An antibody Fv against a Nocardioides STAS domain-containing protein

The starting design was an antibody Fv modelled against a STAS domain-containing protein from Nocardioides, with its loops spread over a largely helical surface. All structures and outcomes here were computed, so the effects are plausible predictions that no experiment has checked.

Target sequence: MHFHQFTAVQHGDAVTLGGVIDELSLHELRTVLEHKVGKGALVVDLSHVEYLASIGVNELVAALRRAPSDSPVTLRAVRGSIAQVVMEMNGLPHATELTLPVEERSREVEAH

Starting Fv: VH: QVQLVQSGAEVKKPGASVKVSCKASGYTFTSYAIHWVRQAPGQGLEWIGKILPSYLIKHFNQKFEDRATLTVDRSTSTVYMELSSLRSEDTAVYYCAKMDLLGNDYWGQGTTVTVSS VL: DIQMTQSPSSLSASVGDRVTITCRTSGNIYNMLAWYQQKPGKAPKLLIYNADYLEDAVPSRFSGSGSGTDYTLTISSLQPEDFATYYCQHNDFSYSTFGGGTKVEIK

Modelled complex:
């Protein structure tokens, strides 16, 4: 099984995450969220996440809790993706998409 | 308003089965797992298992894996827990619960199951 | 599966006492731990989630702390309505468990 390294692609008021979210990528995830949370409405898309460990789930919970009511964070993922199922099974609120936005897929590649 | 409403009390003989229902309302039923927890008289809380209605993903406490069955009727937003081969030690209050990582926790009122000769 | 050891199993205390209950886990649960209060004949009531977040309408004398494998529920000044049984609880993707409970009784 081949996992990609953690990626975060920033586009307007959205951040598209990909690859592995675990203890090795946690600092990078935290840095991205600390930079973006509280600075306007934010969408965090996890459709391309290949692995979402419990430490990553906890970090997403922390971000949702830190977000001011006038600058909310919305977690988003394509239905049936790894992260979508993990979020649903754990009871983590999120928006479910039927298909990936084409523009977000293109910008994911550019983050490397 | 989130509500979980359970079926009424049951009295069963050893060796029988019991099926307890949990009807959910006030939220998107298919987006959250339903947990089942029991409590024998004078004892602590014991997790039985959970089911995610959207994908029919089920997980059980190993103790109950051979005897417990979780099913869903999506048209009525109802989860069923069936426990087979009942013994006297299965006498307990059985709860269903919706649990949320952001603290939105809801419990059914409980269903008393009594197993006696 | 994560094993949870809650201590003490019971304690006696007076109104006004500071009460501390601990929950230790067999592996890191990344603060995904809840504390429940239960009174006889009632469903459990959530007090604390994610180790240290207070549920709405729960009095501020309740607090949670800890990380990794060691977690604590504290009642800073025990009130008459706080005599109950307390449970820690952990949820994960494939699994959930409760601690054995701590009965807090009037001294």
């Amino acid at each position: 099984m081949h996992f990609h390294q953690f990626t975060a692609v920033q586009h307007g008021d959205a951040v598209t995450l990909g690859g592995v979210i675990d203890e090795l990528s946690l600092h990078e995830l935290r840095t991205v969220l600390e930079h973006k949370v509280g600075k306007g409405a934010l969408v965090v898309d996890l459709s391309h996440v290949e692995y979402l460990a419990s430490i990553g789930v906890n970090e997403l919970v922390a971000a949702l809790r830190r977000a001011p009511s006038d600058s909310p964070v919305t977690l988003r993922a394509v239905r049936g993706s790894i992260a979508q199922v993990v979020m649903e099974m754990n009871g983590l609120p999120h928006a479910t998409e039927l298909t990936l936005p084409v523009e977000e897929r293109s910008r994911e590649v550019e983050a490397h | 308003q989130v509500q979980l409403v359970q079926s009424g009390a049951e009295v069963k003989k050893p060796g029988a089965s019991v099926k307890v229902s949990c009807k959910a309302s006030g939220y998107t039923f298919t987006s959250y797992a339903i947990h089942w927890v029991r409590q024998a008289p004078g004892q602590g809380l014991e997790w039985i298992g959970k089911i995610l209605p959207s994908y029919l993903i089920k997980h059980f406490n190993q103790k109950f894996e051979d005897r417990a069955t979780l099913t869903v009727d999506r048209s009525t937003s109802t989860v069923y827990m069936e426990l087979s081969s009942l013994r006297s030690e299965d006498t307990a209050v059985y709860y269903c619960a919706k649990m949320d990582l952001l603290g939105n926790d809801y419990w059914g009122q409980g269903t008393t199951v009594t197993v006696s000769s | 599966d994560i094993q949870m050891t809650q201590s003490p199993s019971s304690l006696s205390a007076s109104v006004g006492d500071r009460v501390t209950i601990t929950c230790r886990t067999s592996g890191n649960i990344y603060n995904m731990l809840a504390w429940y209060q239960q009174k006889p004949g009632k469903a459990p009531k959530l007090l604390i989630y994610n180790a240290d977040y207070l549920e709405d309408a729960v009095p501020s004398r309740f607090s949670g702390s800890g990380s990794g494998t060691d977690y604590t529920l504290t009642i800073s000044s025990l009130q008459p309505e706080d005599f109950a049984t307390y449970y820690c609880q952990h949820n994960d993707f494939s699994y959930s468990t409760f601690g054995g409970g701590t009965k807090v009784e009037i001294k």

Numbering runs sequentially along each chain, without antibody conventions. Heavy-chain CDR-H2 lay against the target helix carrying Q84, V85, E88 and M89, while CDR-H3 reached the following loop at G91 and P93. The light chain covered the target helix running from S54 to R65, with light-chain F93 extending to target V85, V86 and M89. Each step was compared with the baseline, the best design up to that point.

Step 1. Adding light-chain N91D was predicted to weaken binding. This CDR-L3 asparagine had no steady contact with the target, and the variant could not be placed reliably, so the contacts offered no explanation. The baseline stayed.

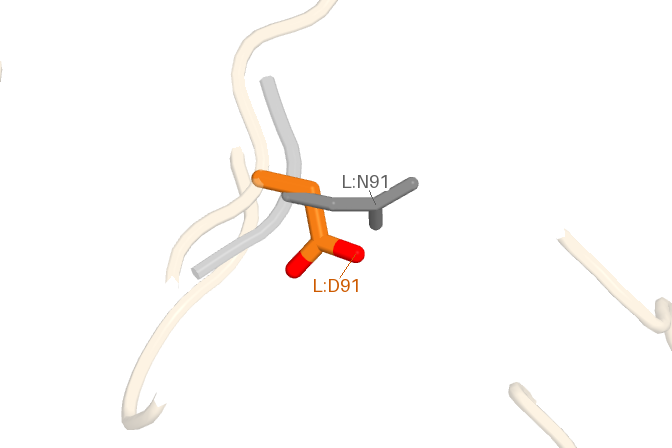
Light-chain N91D, with the old side chain gray and the new one orange; target residues, blue in these close-ups, are too distant to be drawn here. These views use one predicted model apiece and draw its polar contacts as dashes; only those that persist from model to model count as bonds in the text.

Step 2. Heavy-chain L101M + light-chain Y30H + light-chain D92I yielded a much looser predicted binder. Heavy-chain L101 had rested on target V61 and N90 and shared a backbone hydrogen bond with G91. Light-chain Y30 had met target I55 and N58, and light-chain D92 had hydrogen-bonded to target S54. With no trustworthy pose, the loss could not be assigned to any one substitution, and all were dropped.

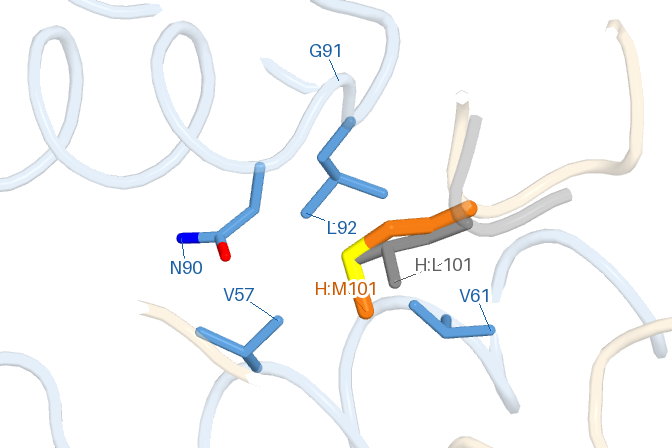
Heavy-chain L101M beside target V57, V61, N90, G91 and L92.

Step 3. The heavy-chain L52Y variant's modelled grip was far looser than before. The CDR-H2 leucine had sat against target E88 and M89, and the variant found no dependable placement. A rigid aromatic ring was probably too bulky to lie against that helix. Leucine stayed.

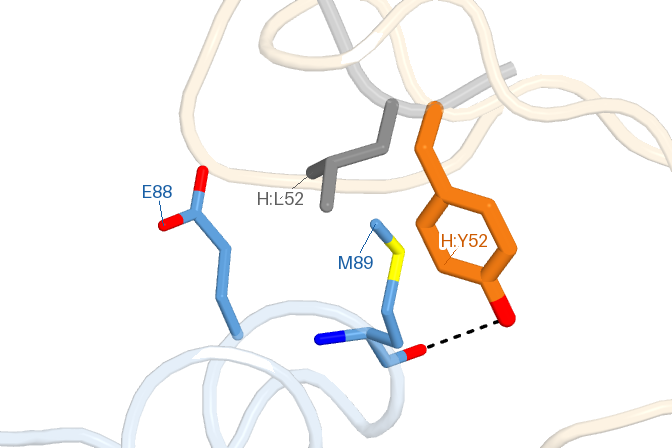
Heavy-chain L52Y beside target E88 and M89.

Step 4. With heavy-chain L101V + L102I + N104D, all in CDR-H3, computed binding rose sharply. V101 kept the contacts with target V61 and N90 and added V57 and L92, while its backbone hydrogen bond moved from G91 to N90. I102 retained target P93 and exchanged L64 and R65 for V61. Position 104 had no steady contact in either form. Elsewhere, heavy-chain D100 reached target G91 and light-chain N50 hydrogen-bonded to N58, while heavy-chain H59 left M89 and light-chain Y49 stopped resting on R65. The compact valine may have seated the loop better on this nonpolar patch, but its share was not isolated. This became the baseline.

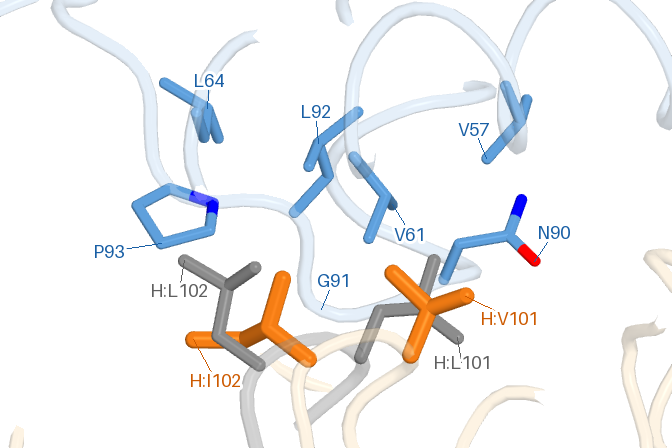
Heavy-chain L101V + L102I among target V57, V61, L64, N90, G91, L92 and P93.

Step 5. Adding heavy-chain S54R was expected to make little difference to binding. The CDR-H2 serine had hydrogen-bonded to target E88. Arginine lay against E88 and formed a salt bridge with it, but also came near the positive charge of target R79, and light-chain D92 lost its hydrogen bond to target S54. The gains and costs may have cancelled. Serine was kept.

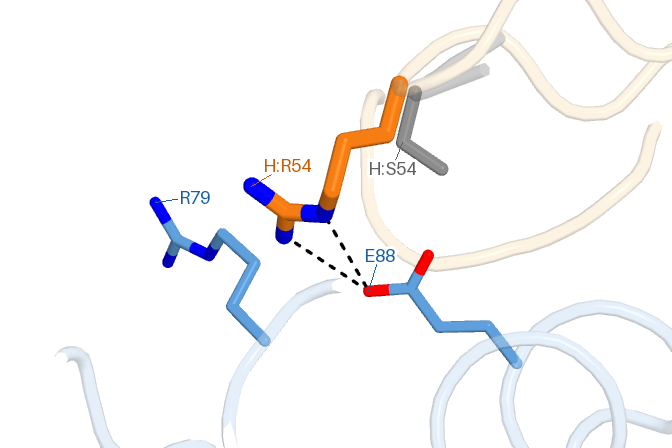
Heavy-chain S54R with target R79 and E88.

Step 6. Heavy-chain I102L + light-chain S94F gave a tighter predicted binder. In CDR-L3, the serine had made no steady contact, whereas phenylalanine reached target S54, V86 and M89. The restored heavy-chain leucine held target P93 but not V61. Heavy-chain A33 and H59 gained contact with target M89, and heavy-chain I57 moved from M89 to V85. Heavy-chain V101 left target V57, and the bond from light-chain N50 to target N58 disappeared. An aromatic ring covering valine and methionine was a plausible source of the gain, though it was not tested alone. Both substitutions entered the baseline.

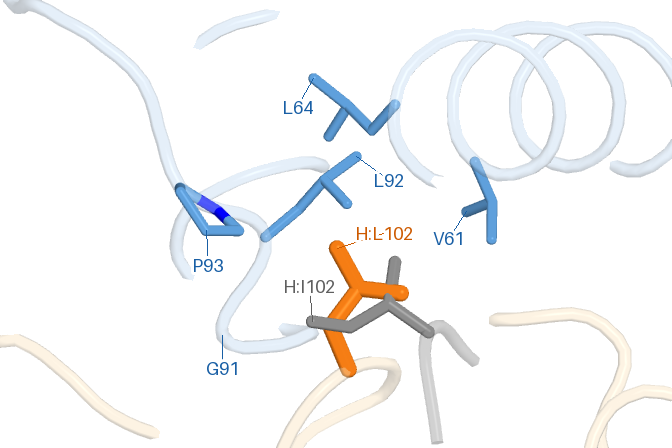
Heavy-chain I102L near target V61, L64, G91, L92 and P93.

Step 7. The heavy-chain Y55S + V101Y variant was modelled as gripping far more loosely. Y55, in CDR-H2, had covered target G80 and V85 and hydrogen-bonded to Q84 and the G80 backbone. V101 had fitted against target N90 and L92. Serine may have fallen short, or tyrosine may have crowded CDR-H3, but the uncertain pose could not distinguish these possibilities. Neither was retained.

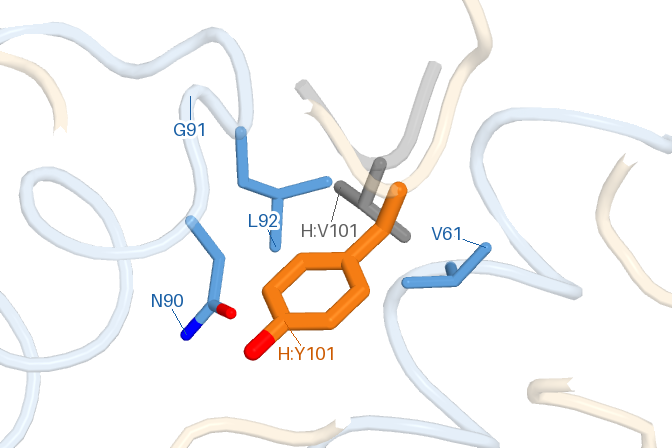
Heavy-chain V101Y laid onto the earlier pose, with target V61, N90, G91 and L92.

Step 8. After light-chain M32N + F93Y + F94I, predicted binding fell steeply. In the baseline, M32 lay on target S54 and N58. F93 now spanned target S54, V57, N58, V61 and N90, with a backbone hydrogen bond to N90, and F94 sat beside it on target S54, V86 and M89. Adding polar groups and removing a ring may have spoiled this close packing, but no reliable pose showed which mattered. The baseline stayed.

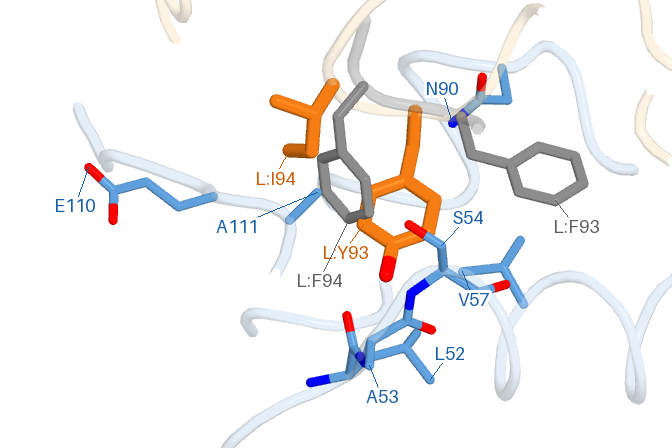
Light-chain F93Y + F94I laid onto the earlier pose, with target residues including L52, A53, S54, V57 and N90.

Step 9. Adding heavy-chain Y32M + A33Y + I57Y was predicted to weaken binding greatly. Y32 and A33, in CDR-H1, had touched target G91 and M89 respectively, and I57, in CDR-H2, had touched V85. The variant could not be positioned with confidence. Tyrosine in place of a contacting alanine could well have caused crowding, though the other substitutions may also have contributed. None was carried forward.

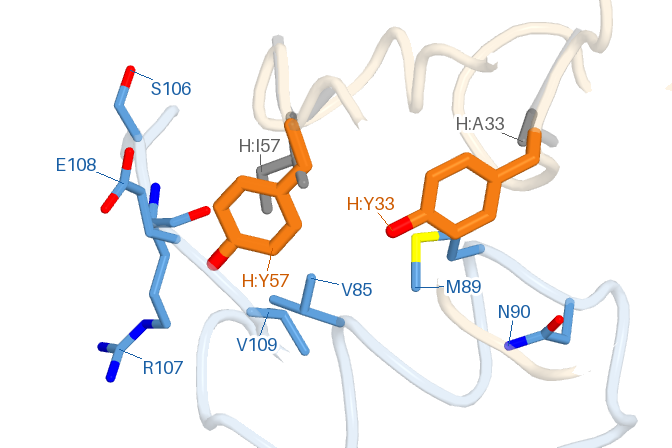
Heavy-chain I57Y + A33Y laid onto the earlier pose, with target residues including V85, M89 and N90.

Step 10. Heavy-chain Y55S alone yielded a far looser computed binder, again without a credible pose. Serine kept a hydroxyl but presumably lacked both the reach to bond with target G80 and Q84 and the ring to cover V85. This substitution was enough to account for the loss in step 7, leaving heavy-chain V101Y unresolved. Tyrosine stayed.

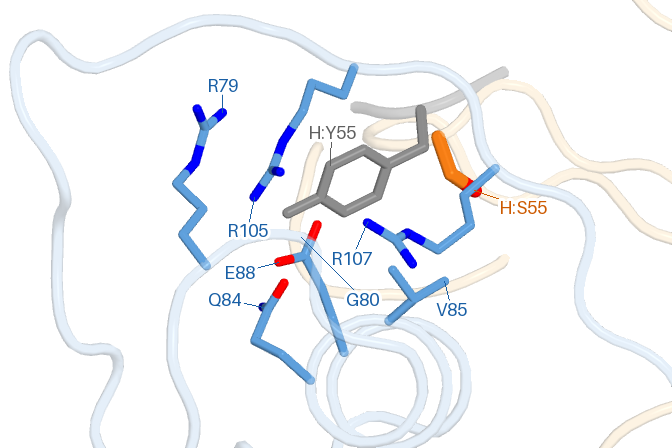
Heavy-chain Y55S laid onto the earlier pose, with target residues including R79, G80, Q84, V85 and E88.

Step 11. The light-chain N91D variant's predicted grip, on the current baseline, was tighter than before. The asparagine had no steady contact and the aspartate only grazed target N90, too little to explain the gain. The same substitution had been unfavorable in step 1, so its effect apparently depended on the intervening changes in CDR-H3 and CDR-L3. It joined the baseline.

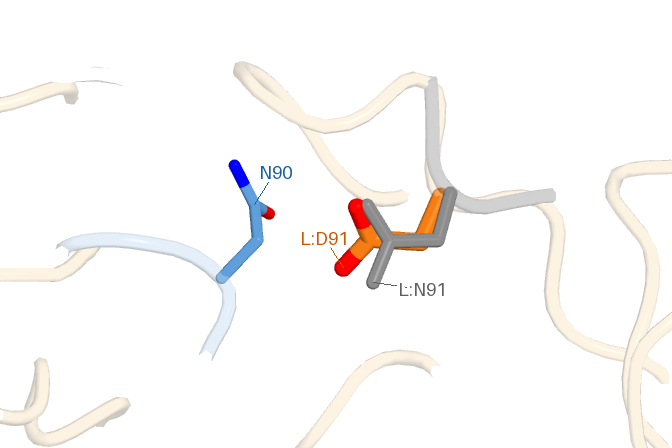
Light-chain N91D near target N90.

Step 12. With light-chain L33F, modelled binding moved neither up nor down appreciably. Neither leucine nor phenylalanine at this CDR-L1 position made steady contact with the target, and the larger side chain was apparently tolerated away from the interface. Leucine was kept.

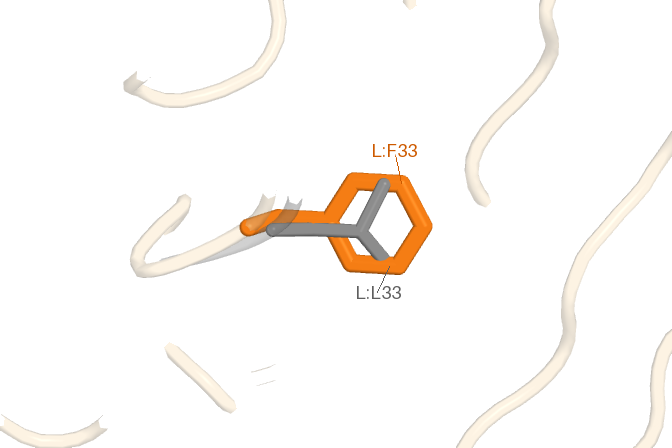
Light-chain L33F, with no target residue close enough to draw.

Step 13. Adding heavy-chain M99L left predicted binding about the same. The CDR-H3 methionine had only brushed target N90. Leucine made no steady contact, although heavy-chain L102 picked up target L92. One nonpolar side chain seemed to serve as well as the other, and methionine stayed.

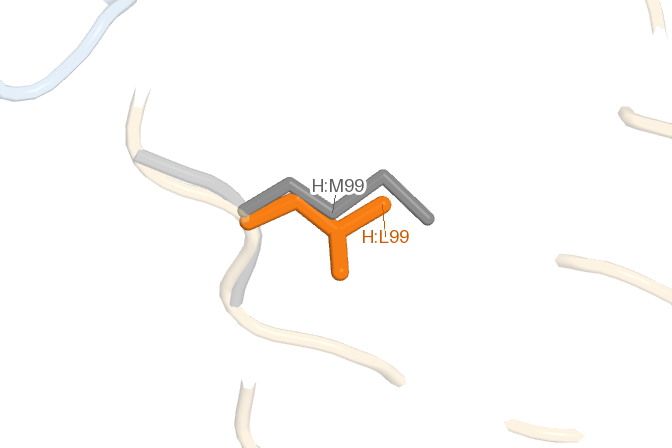
Heavy-chain M99L, with no target residue close enough to draw.

Step 14. Light-chain F93I produced a much looser predicted binder. Isoleucine kept target S54 and V57 and gained A53 and V86, but gave up N58, V61 and N90, and its backbone hydrogen bond switched from N90 to S54. Heavy-chain V101 and L102 gained target V57 and V61 respectively, and light-chain Y49 hydrogen-bonded to R65. However, heavy-chain S31 left target E88, heavy-chain H59 left M89 and light-chain N50 left R65. The shorter, branched side chain probably could not fill the space between the helices as the ring had. Phenylalanine stayed.

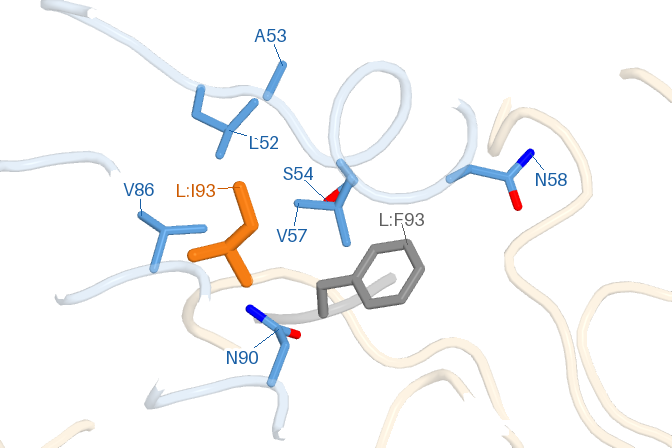
Light-chain F93I among target L52, A53, S54, V57, N58, V86 and N90.

Step 15. The heavy-chain M99Q variant's computed grip was far looser than before. Glutamine skimmed target N90 just as methionine had, while heavy-chain K50 gained a hydrogen bond to N90 and heavy-chain S31 lost target E88. These small changes did not explain so large a drop. Since leucine had been tolerated, position 99 may need a nonpolar side chain to support the loop. The substitution was dropped.

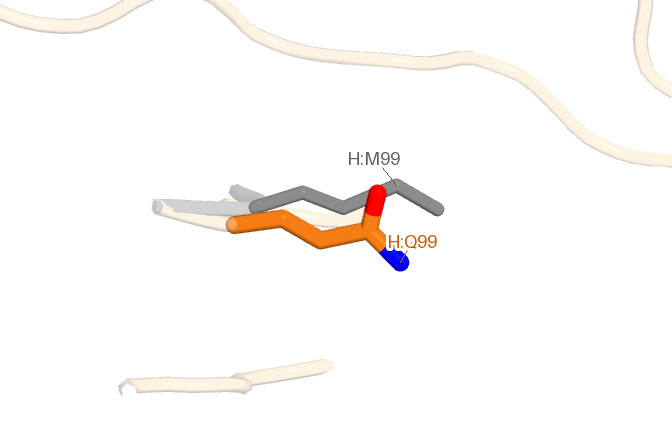
Heavy-chain M99Q, with no target residue close enough to draw.

Step 16. Following heavy-chain Y55I + heavy-chain D100R + light-chain F94Y, predicted binding dropped a long way. The pose shifted, and heavy-chain I55 kept none of the tyrosine's contacts. Heavy-chain D100 had lightly touched target N90 and G91, whereas arginine formed a salt bridge with E88. Light-chain Y94 left target S54, V86 and M89 for L64, hydrogen-bonding to its backbone. Heavy-chain S31 also lost target E88, and light-chain Y49 lost R65. The new polar contacts evidently did not make up for the lost packing, though no single substitution could be blamed. The baseline stayed.

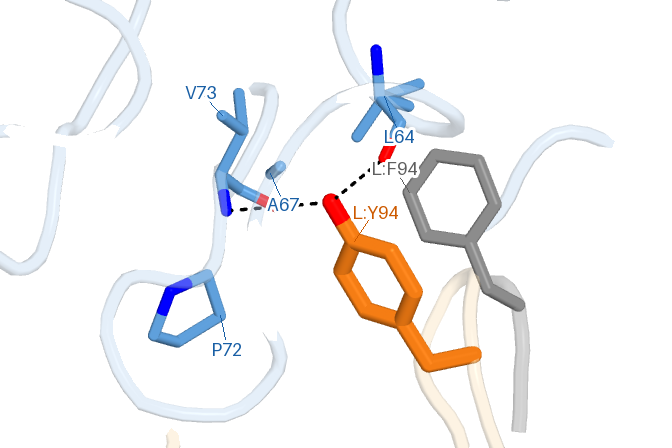
Light-chain F94Y, with the old binder laid onto the new pose, near target L64, A67, P72 and V73.

The best design overall came from step 11 and carried heavy-chain L101V + N104D and light-chain N91D + S94F. It was predicted to bind far better than the start, with a confidently modelled interface.

Final Fv: VH: QVQLVQSGAEVKKPGASVKVSCKASGYTFTSYAIHWVRQAPGQGLEWIGKILPSYLIKHFNQKFEDRATLTVDRSTSTVYMELSSLRSEDTAVYYCAKMDVLGDDYWGQGTTVTVSS VL: DIQMTQSPSSLSASVGDRVTITCRTSGNIYNMLAWYQQKPGKAPKLLIYNADYLEDAVPSRFSGSGSGTDYTLTISSLQPEDFATYYCQHDDFFYSTFGGGTKVEIK

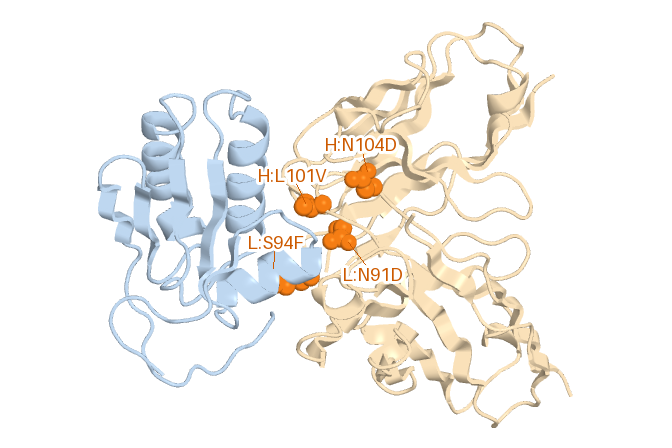
The final complex, with the target pale blue, the binder pale orange and the side chains that differ from the start as orange spheres.

The predictions favored close, largely nonpolar packing across the target's helices. That meant phenylalanine at light-chain 93, spanning target V57, N58, V61 and N90, with another at light-chain 94 over V86 and M89. Heavy-chain 55 favored tyrosine, which could cover target V85 while bonding to G80 and Q84, and heavy-chain 52 favored leucine against E88 and M89. In CDR-H3, the best design placed a compact valine at 101, backbone-bonded to target N90, and leucine at 102 on P93. Heavy-chain 99 did best with methionine or leucine, and aspartate at light-chain 91 helped only in the later background.

The predictions argued against shrinking heavy-chain Y55 or light-chain F93, putting a bulky ring at heavy-chain 52, or making heavy-chain 99 polar. Neither variant that formed a salt bridge to target E88 improved modelled binding, and a simple hydrogen bond from heavy-chain S54 served just as well.